# Tuning a minibinder against a Chryseobacterium TonB domain protein

The target is a TonB C-terminal domain-containing protein from Chryseobacterium. Its site is a hydrophobic groove between a helix and an exposed strand edge, with basic residues along the helical rim.

Target sequence: MKKYLLFILVFRAVSVAAQKDSTVVPGHQTMAVAESASTKPPEFPGGHRAFVTEVLKYFRTYPMVKAEIMSAKAVATFIVDTEGNMVDIKIESYEYKIVRDEFLRALKMVKTKWIPAEQDGKKVRNLMRQPLVFNLQ

Starting 70-residue minibinder: MSRLTFTLYVSGDDPDAAQADAVVDANQILDAAEALGLDVEVEVDLNDPRSRRLRFRRDDDGAIRITVRR

A model of the two together, with the target as the first chain:
Amino acid sequence: MKKYLLFILVFRAVSVAAQKDSTVVPGHQTMAVAESASTKPPEFPGGHRAFVTEVLKYFRTYPMVKAEIMSAKAVATFIVDTEGNMVDIKIESYEYKIVRDEFLRALKMVKTKWIPAEQDGKKVRNLMRQPLVFNLQ
Amino acid sequence: MSRLTFTLYVSGDDPDAAQADAVVDANQILDAAEALGLDVEVEVDLNDPRSRRLRFRRDDDGAIRITVRR
């Protein structure tokens, strides 16, 4: 139970998140026309880093270490449906079956619901693409 | 600017649970470091028989990145 973060105050990260000239709140440059054209992308509660954290909580690394996989890339696709569920999860590309299988398993373990995409004020399904990189040193 | 390295030592009977806890802790450190404008790397020692170490860095390209050191 040794958490170093207990001593770290939550700072206002607003200025950092506002690094972009225009809309700052998104990871996207565009405030813009596409987004203000009544389309909102899906959002994971806590942002993309929270999504990455959830996937990595379940991504078991020992099978790759045992197989001596020094470097691997994979790309997943999934749909965020209008209820915020991740559906139709697929590994679009991969270099190693072991990495494919573990990435797929970890994605299926994520139960946190997304905030669905919206178009013209209505929730819509949205295809998402998520790369993964594994390295062993 | 020099990169600071934090090393976390996590112990427990279940290496997968220890990894899950370490992932959460490392990303909280990275969030705090980003808020402070610090370039930080977090290395996690799982203290298991396989001597696995995980390395976490700020994600700049949207990819999920996992580095294991033996």
């Amino acid at each position: 139970m040794k958490k170093y973060l207990l001593f770290i105050l939550v700072f206002r990260a607003v200025s950092v998140a506002a690094q972009k000239d225009s809309t700052v709140v998104p990871g996207h440059q565009t405030m813009a026309v596409a987004e203000s054209a009544s389309t909102k992308p899906p959002e994971f509660p806590g942002g993309h880093r929270a999504f990455v954290t959830e996937v990595l909580k379940y991504f078991r690394t020992y099978p790759m270490v045992k197989a001596e996989i020094m470097s691997a890339k994979a790309v997943a696709t999934f749909i965020v449906d209008t209820e915020g569920n991740m559906v139709d999860i697929k590994i679009e590309s991969y270099e190693y079956k072991i990495v494919r299988d573990e990435f797929l398993r970890a994605l299926k373990m994520v139960k946190t619901k997304w905030i669905p995409a919206e178009q013209d004020g209505k929730k819509v399904r949205n295809l998402m693409r998520q790369p993964l990189v594994f390295n062993l040193q | 600017m020099s990169r600071l390295t934090f090393t976390l030592y996590v112990s427990g009977d279940d290496p997968d649970a220890a990894q899950a806890d370490a992932v959460v802790d490392a990303n909280q450190i990275l969030d705090a470091a980003e808020a402070l404008g610090l370039d930080v790397e977090v290395e996690v020692d799982l203290n298991d028989p396989r001597s696995r170490r995980l390395r976490f860095r700020r994600d700049d390209d949207g990819a999920i990145r996992i580095t294991v050191r033996r």

The binder's fourth strand pairs with the target's edge strand, placing binder Ile64, Ile66 and Val68 in the groove, while its first helix lies against target Arg49, Thr53, Leu56 and Lys57. All structures here are models, so every effect on binding is computed, not measured. Each mutant is compared with the reference, the best design so far.

## 1. L30A

Think of L30A as a predicted downgrade to binding. Leu30, on the binder's helix, only grazes target Arg49, whereas alanine settles against it. Elsewhere, binder Arg69 gains a hydrogen bond to target Gln137, but binder Arg50 leaves target Tyr62, perhaps a poor exchange. The starting design remains the reference.

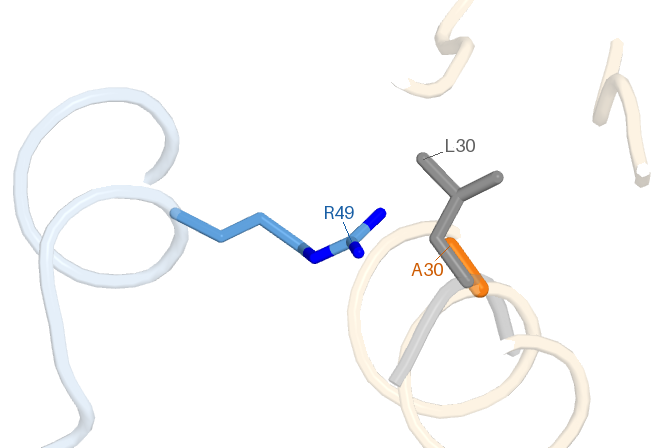
L30A beside target Arg49, with the old binder laid onto the new pose, the old side chain gray, the new one orange and the target blue. Throughout, dashed lines are the polar contacts of just the one model drawn; some don't hold up in repeat predictions, and the text doesn't count them.

## 2. I66L and T67V

Carrying I66L and T67V, the binder is predicted to bind less well than the reference. In the pairing strand, binder Ile66 sits against target Leu56, Phe59 and Phe134, and binder Thr67 against target Gln137. The mutant cannot be placed reliably, so there are no new contacts to read, and neither swap can be blamed alone. The pair is dropped.

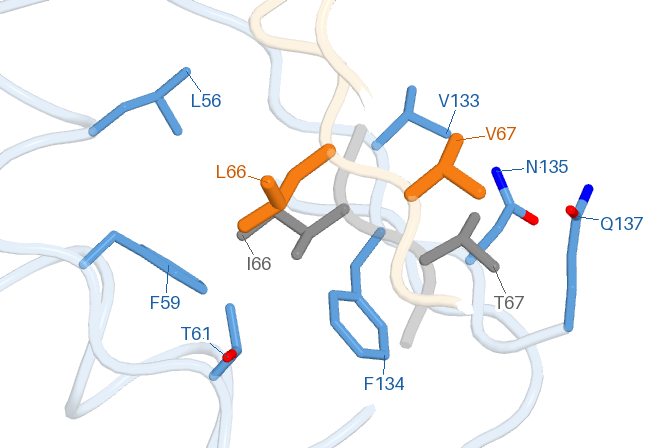
I66L and T67V with target Leu56, Phe59, Phe134 and Gln137 among the residues drawn.

## 3. M1P

Computed against the reference, M1P comes out strongly positive for binding. Neither methionine nor proline at the binder's N-terminus holds a contact with the target. Binder Ile66 picks up target Leu132, and binder Asp31 loses its salt bridge to target Arg49, but these changes hardly explain so large a gain. This mutant becomes the reference.

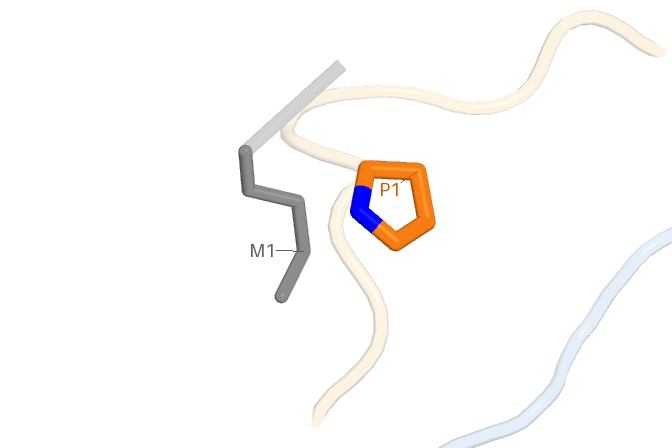
M1P, with no target residue near enough to draw.

## 4. T5V

With T5V on the binder, predicted affinity falls far below the reference. This first-strand position stays off the target with either side chain. The binder's helix gains polar links to target Thr61 and Arg49, while binder Arg55 loses its hydrogen bond to target Gln137. The contacts offer no clear cause, and Thr5 stays.

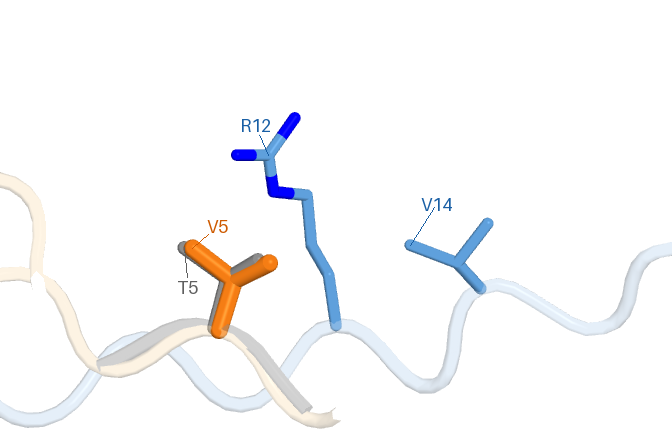
T5V with target Arg12 and Val14, the old binder superposed on the new pose.

## 5. R50E and I66L

Think of R50E with I66L as an upgrade to modelled binding. In a binder loop, Glu50 rests on target Tyr62 as arginine did, and its negative charge may better suit this basic target. Binder Leu66 keeps the strand pairing and its contacts with target Leu56 and Phe59, but gives up Leu132 and Phe134.

Neither swap is tested alone, though leucine is evidently acceptable here, which suggests that mutant 2 suffered from T67V or from its different background. Both swaps join Pro1 in the reference.

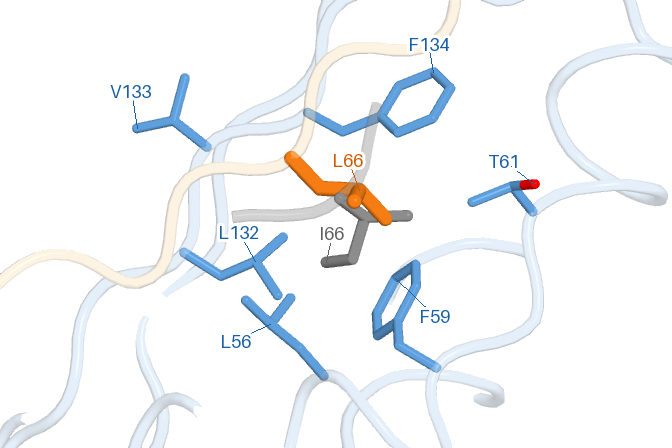
I66L among target Leu56, Phe59, Thr61, Leu132, Val133 and Phe134.

## 6. T67L

Carrying T67L, the binder is expected to be greatly impaired relative to the reference. Leucine on the pairing strand reaches target Asn135 as well as Gln137, which threonine already touched. However, the pose shifts, and binder Arg52 and Val68 both lose target Val65. The smaller, polar threonine may fit better beside these amide side chains, and it is kept.

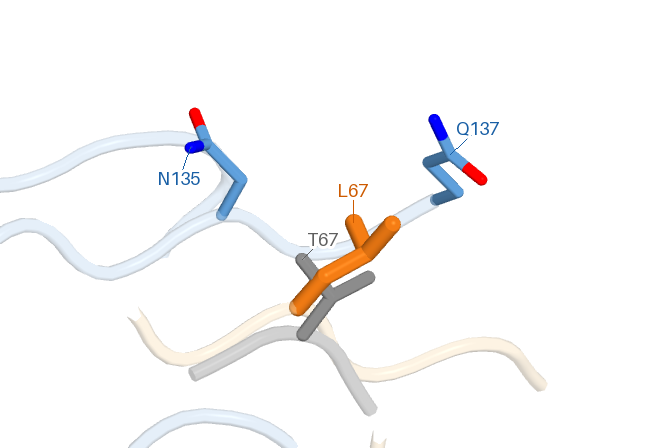
T67L beside target Asn135 and Gln137.

## 7. Q19G

The computed outcome of Q19G against the reference is strongly negative for binding. Gln19, on the binder's helix, hydrogen-bonds to the backbone of target Leu56 and Phe59, and glycine offers no replacement. The binder moves, and its Val23 and Val24 come off target Lys57. The swap probably removes an anchor and may also loosen the helix, so it is dropped.

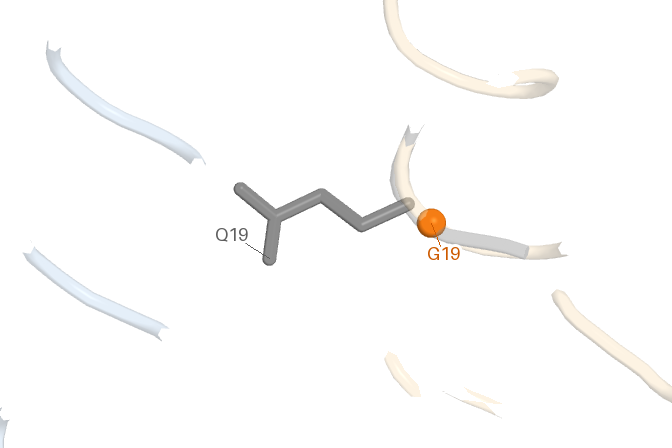
Q19G, with the old binder laid onto the new pose and no target residue within drawing range.

## 8. R52L and I64M

The variant with R52L and I64M has much lower predicted affinity than the reference. In the binder's loop, Leu52 still touches target Tyr62 and Val65 but cannot make arginine's hydrogen bond to Thr61. Binder Met64 keeps isoleucine's groove contacts and adds target Phe51, while binder Asn27 lets go of target Thr53. Either swap could be responsible, and neither is kept.

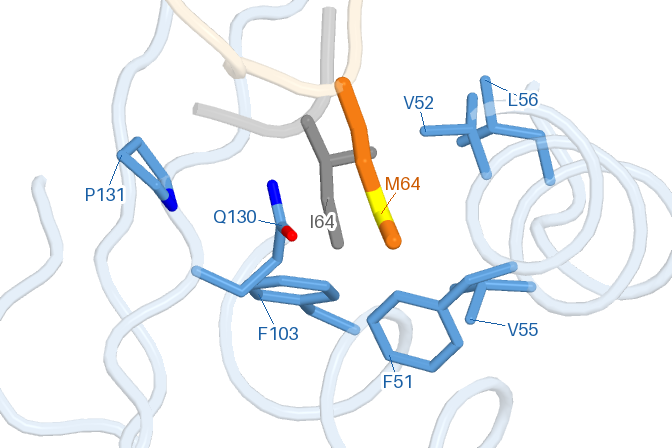
I64M among target Phe51, Val52, Val55, Leu56, Phe103, Gln130 and Pro131.

## 9. F6M and R52I

Think of F6M with R52I as a major downgrade to predicted binding. Position 6, in the binder's first strand, has no lasting target contact before or after. Binder Ile52 merely brushes target Tyr62, giving up arginine's hold on Thr61 and Val65. That loss is a plausible cause, although Met6 could also disturb the binder's fold. The reference stands.

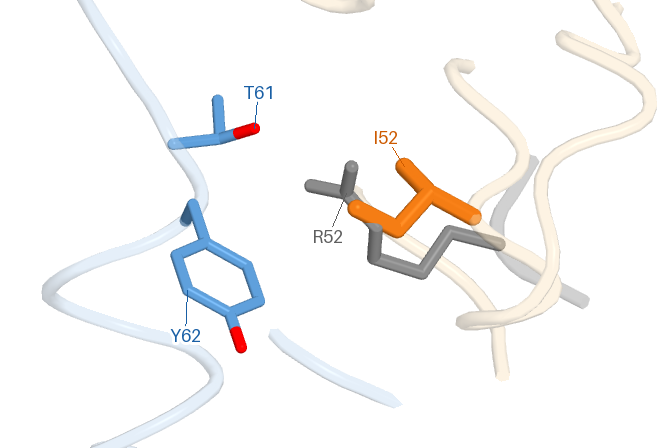
R52I near target Thr61 and Tyr62, the old binder superposed on the new pose.

## 10. L8F and A20Q

Carrying L8F and A20Q, the binder is modelled as far weaker than the reference. Its first-strand position 8 stays off the target, and Gln20 on its helix meets target Lys57 as alanine did. The pose changes, however, and binder Leu66 loses target Phe59. Extra bulk at either position may unseat the binder, and both swaps are dropped.

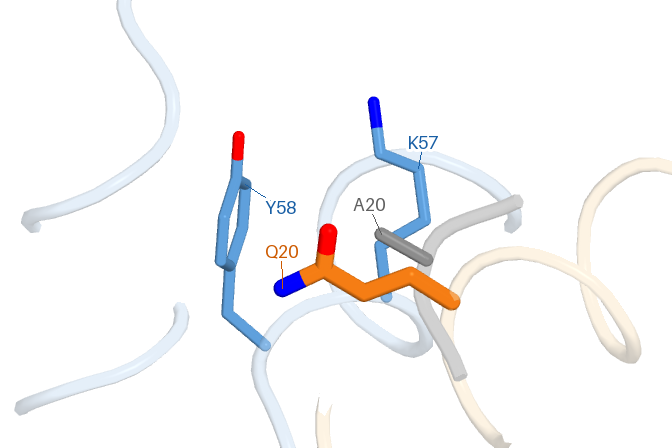
A20Q beside target Lys57 and Tyr58.

## 11. Y9M and R52Y

Computed against the reference, Y9M with R52Y is heavily negative for binding. The binder's first-strand position 9 engages the target in neither form. Binder Tyr52 lies against target Tyr62 and Val65, but the hydrogen bond to Thr61 is gone and the pose shifts. This again hints that arginine supplies more than packing, though Y9M confounds the comparison. Neither swap is kept.

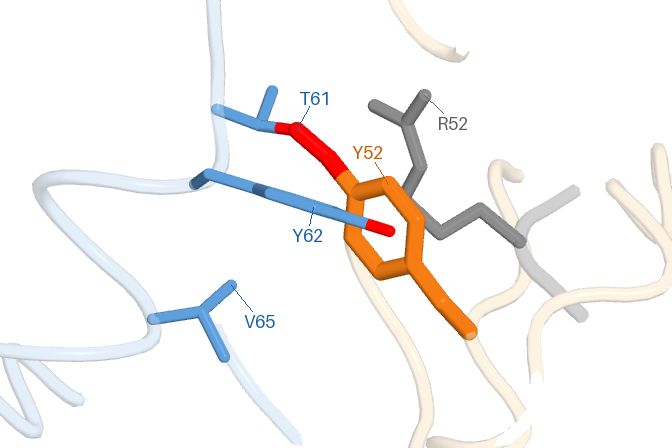
R52Y with target Thr61, Tyr62 and Val65.

## 12. D25W and R53Y

With D25W and R53Y, expected affinity drops far below the reference. Neither original residue holds the target. Trp25 on the binder's helix now meets target Tyr4 and Phe7, while Tyr53 in its third strand skims target Gln137. The repositioned binder gains other contacts with the target's N-terminal stretch, but its Arg52 leaves target Tyr62 and Val65. These gains seem to come at the main site's expense, and the pair is dropped.

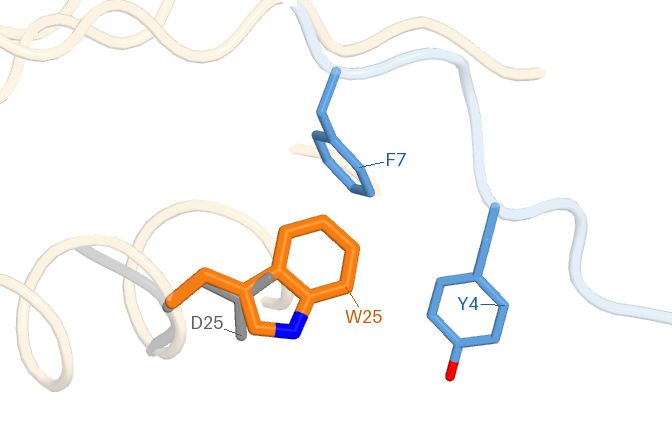
D25W with target Tyr4 and Phe7, the old binder laid onto the new pose.

## 13. L66F

Think of L66F as a steep downgrade to computed binding. Binder Phe66 retains the strand pairing and leucine's contacts with target Leu56 and Phe59, and adds Thr61 and Phe134. Meanwhile, binder Arg52 loses target Val65. Although it touches more of the groove, the rigid ring may be too bulky for a space that accepts leucine or isoleucine. Leu66 stays.

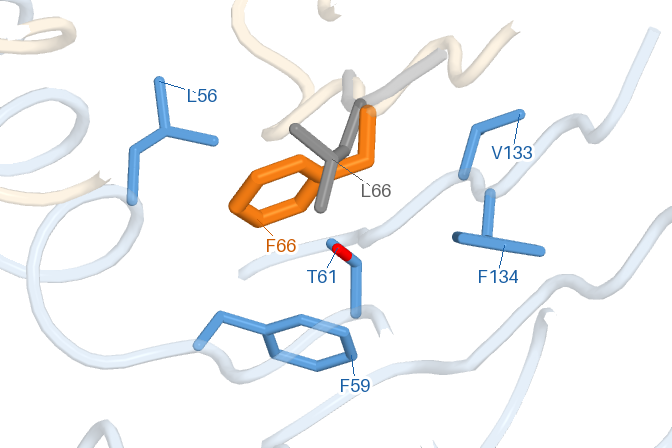
L66F among target Leu56, Phe59, Thr61, Val133 and Phe134.

## 14. Y9L and A20W

Carrying Y9L and A20W, the binder is severely impaired in predicted binding relative to the reference. Binder position 9 remains out of contact, but Trp20 lands on target Ala50, whereas alanine sat against Lys57. In the shifted pose, binder Gln19 loses its bonds to the target backbone and binder Val23 leaves target Thr53. Tryptophan plausibly displaces the helix, though Y9L may contribute. Both are dropped.

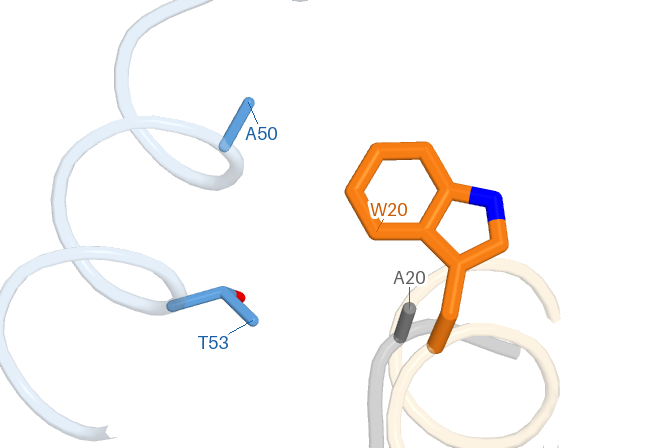
A20W near target Ala50 and Thr53, the old binder superposed on the new pose.

## 15. R55N and L66D

The computed result for R55N with L66D is sharply negative for binding against the reference. Arg55, in the binder's third strand, only grazes target Gln137, while binder Leu66 nestles against target Leu56 and Phe59. No dependable pose emerges for the mutant. Burying a carboxylate in that hydrophobic groove is the likelier problem, but the swaps are not separated, and neither is kept.

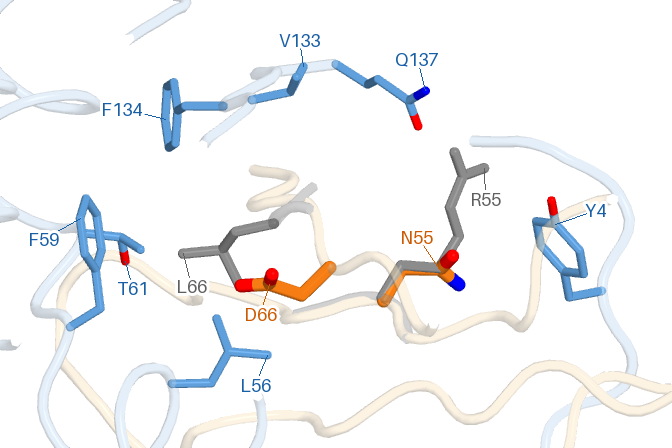
L66D and R55N laid onto the earlier design's pose, with target residues including Leu56, Phe59, Phe134 and Gln137.

## 16. G62N

With G62N on the binder, modelled affinity is greatly decreased from the reference. Asn62, in the loop entering the pairing strand, preserves the backbone hydrogen bonds to target His48 and Gln130 and adds packing against His48. The pose nevertheless shifts, and binder Arg52 loses target Val65. The turn may depend on glycine's small size or backbone freedom, and Gly62 stays.

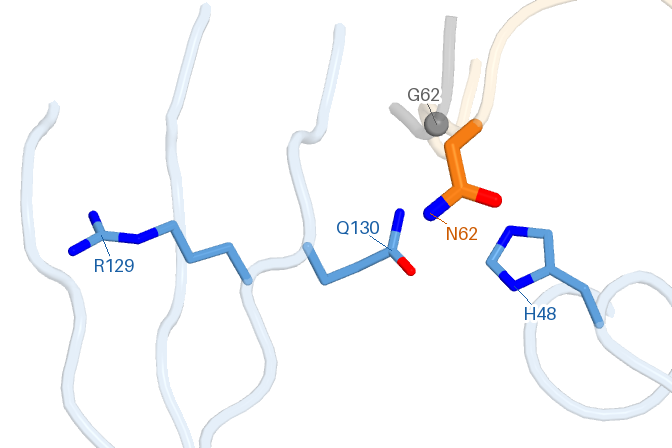
G62N beside target His48, Arg129 and Gln130.

## 17. Q28A

Think of Q28A as a large predicted downgrade to binding. This position on the binder's helix makes no persistent target contact either way. Binder Asp16 and Asp31 pick up target Arg60 and Arg49 respectively, while binder Arg52 slips off target Val65. These changes do not account for the size of the drop. The reference is unchanged.

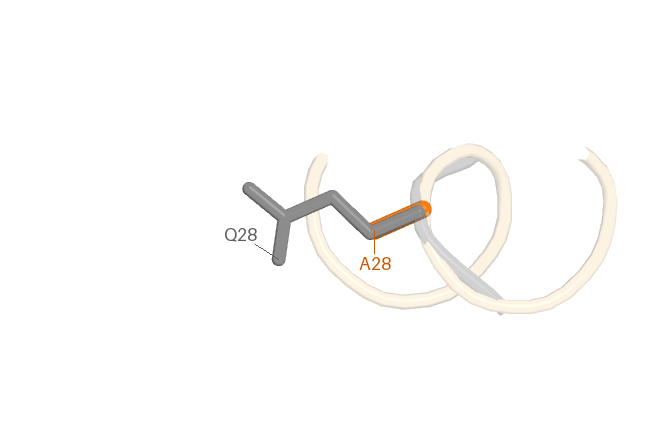
Q28A, with the old binder laid onto the new pose and no target residue close enough to show.

## 18. Q28W and R52H

Carrying Q28W and R52H, the binder is expected to bind far less well than the reference. Binder Trp28, like glutamine, finds no steady partner on the target. Binder His52 keeps target Val65 but loses Tyr62 and the hydrogen bond to Thr61, and binder Val23 leaves target Thr53. The weakened loop contact is a reasonable suspect, but position 28 is sensitive on its own too. Neither swap is kept.

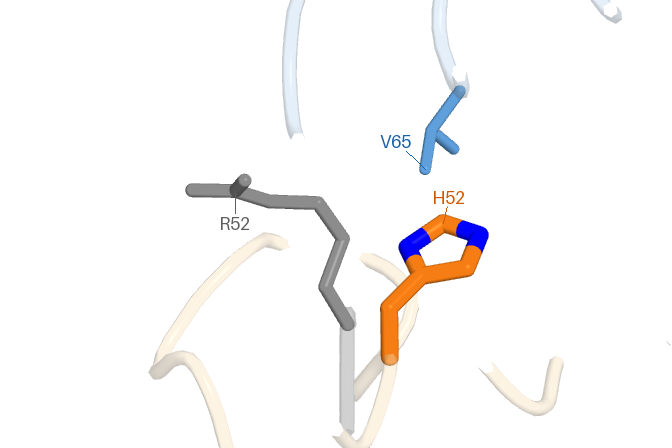
R52H beside target Val65, the old binder superposed on the new pose.

## What this target wants from a binder

The best design is mutant 5, which carries M1P, R50E and I66L. Its interface is modelled with confidence, and its predicted binding is far better than that of the starting design.

Final sequence: PSRLTFTLYVSGDDPDAAQADAVVDANQILDAAEALGLDVEVEVDLNDPESRRLRFRRDDDGAIRLTVRR

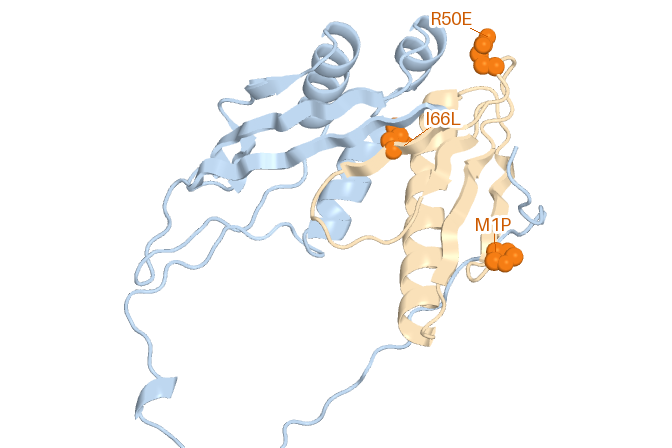
The final complex, with the target pale blue, the binder pale orange and the side chains that differ from the start as orange spheres.

The predictions favor a binder strand paired with the target's edge from Pro131 to Gln137, entered through a glycine at binder position 62. Aliphatic side chains at binder positions 64, 66 and 68 fill the groove, with threonine preferred at 67. On the binder's helix, they favor Gln19 bonding to the target backbone and small Ala20, with Val23 and Val24, against target Lys57. In the binder's loop, the favored design has Glu50 on target Tyr62, and its Arg52 combines packing with a hydrogen bond to target Thr61, although every replacement of that arginine comes with a second swap.

The models argue against an aromatic ring at binder position 66 and, less directly, against a charge there or bulk at position 20. Added contacts alone are a poor guide, especially when the pose shifts. Binder positions away from the interface also need care: the predictions strongly favor Pro1, Thr5 and Gln28 over the alternatives tried, for reasons the contacts do not reveal.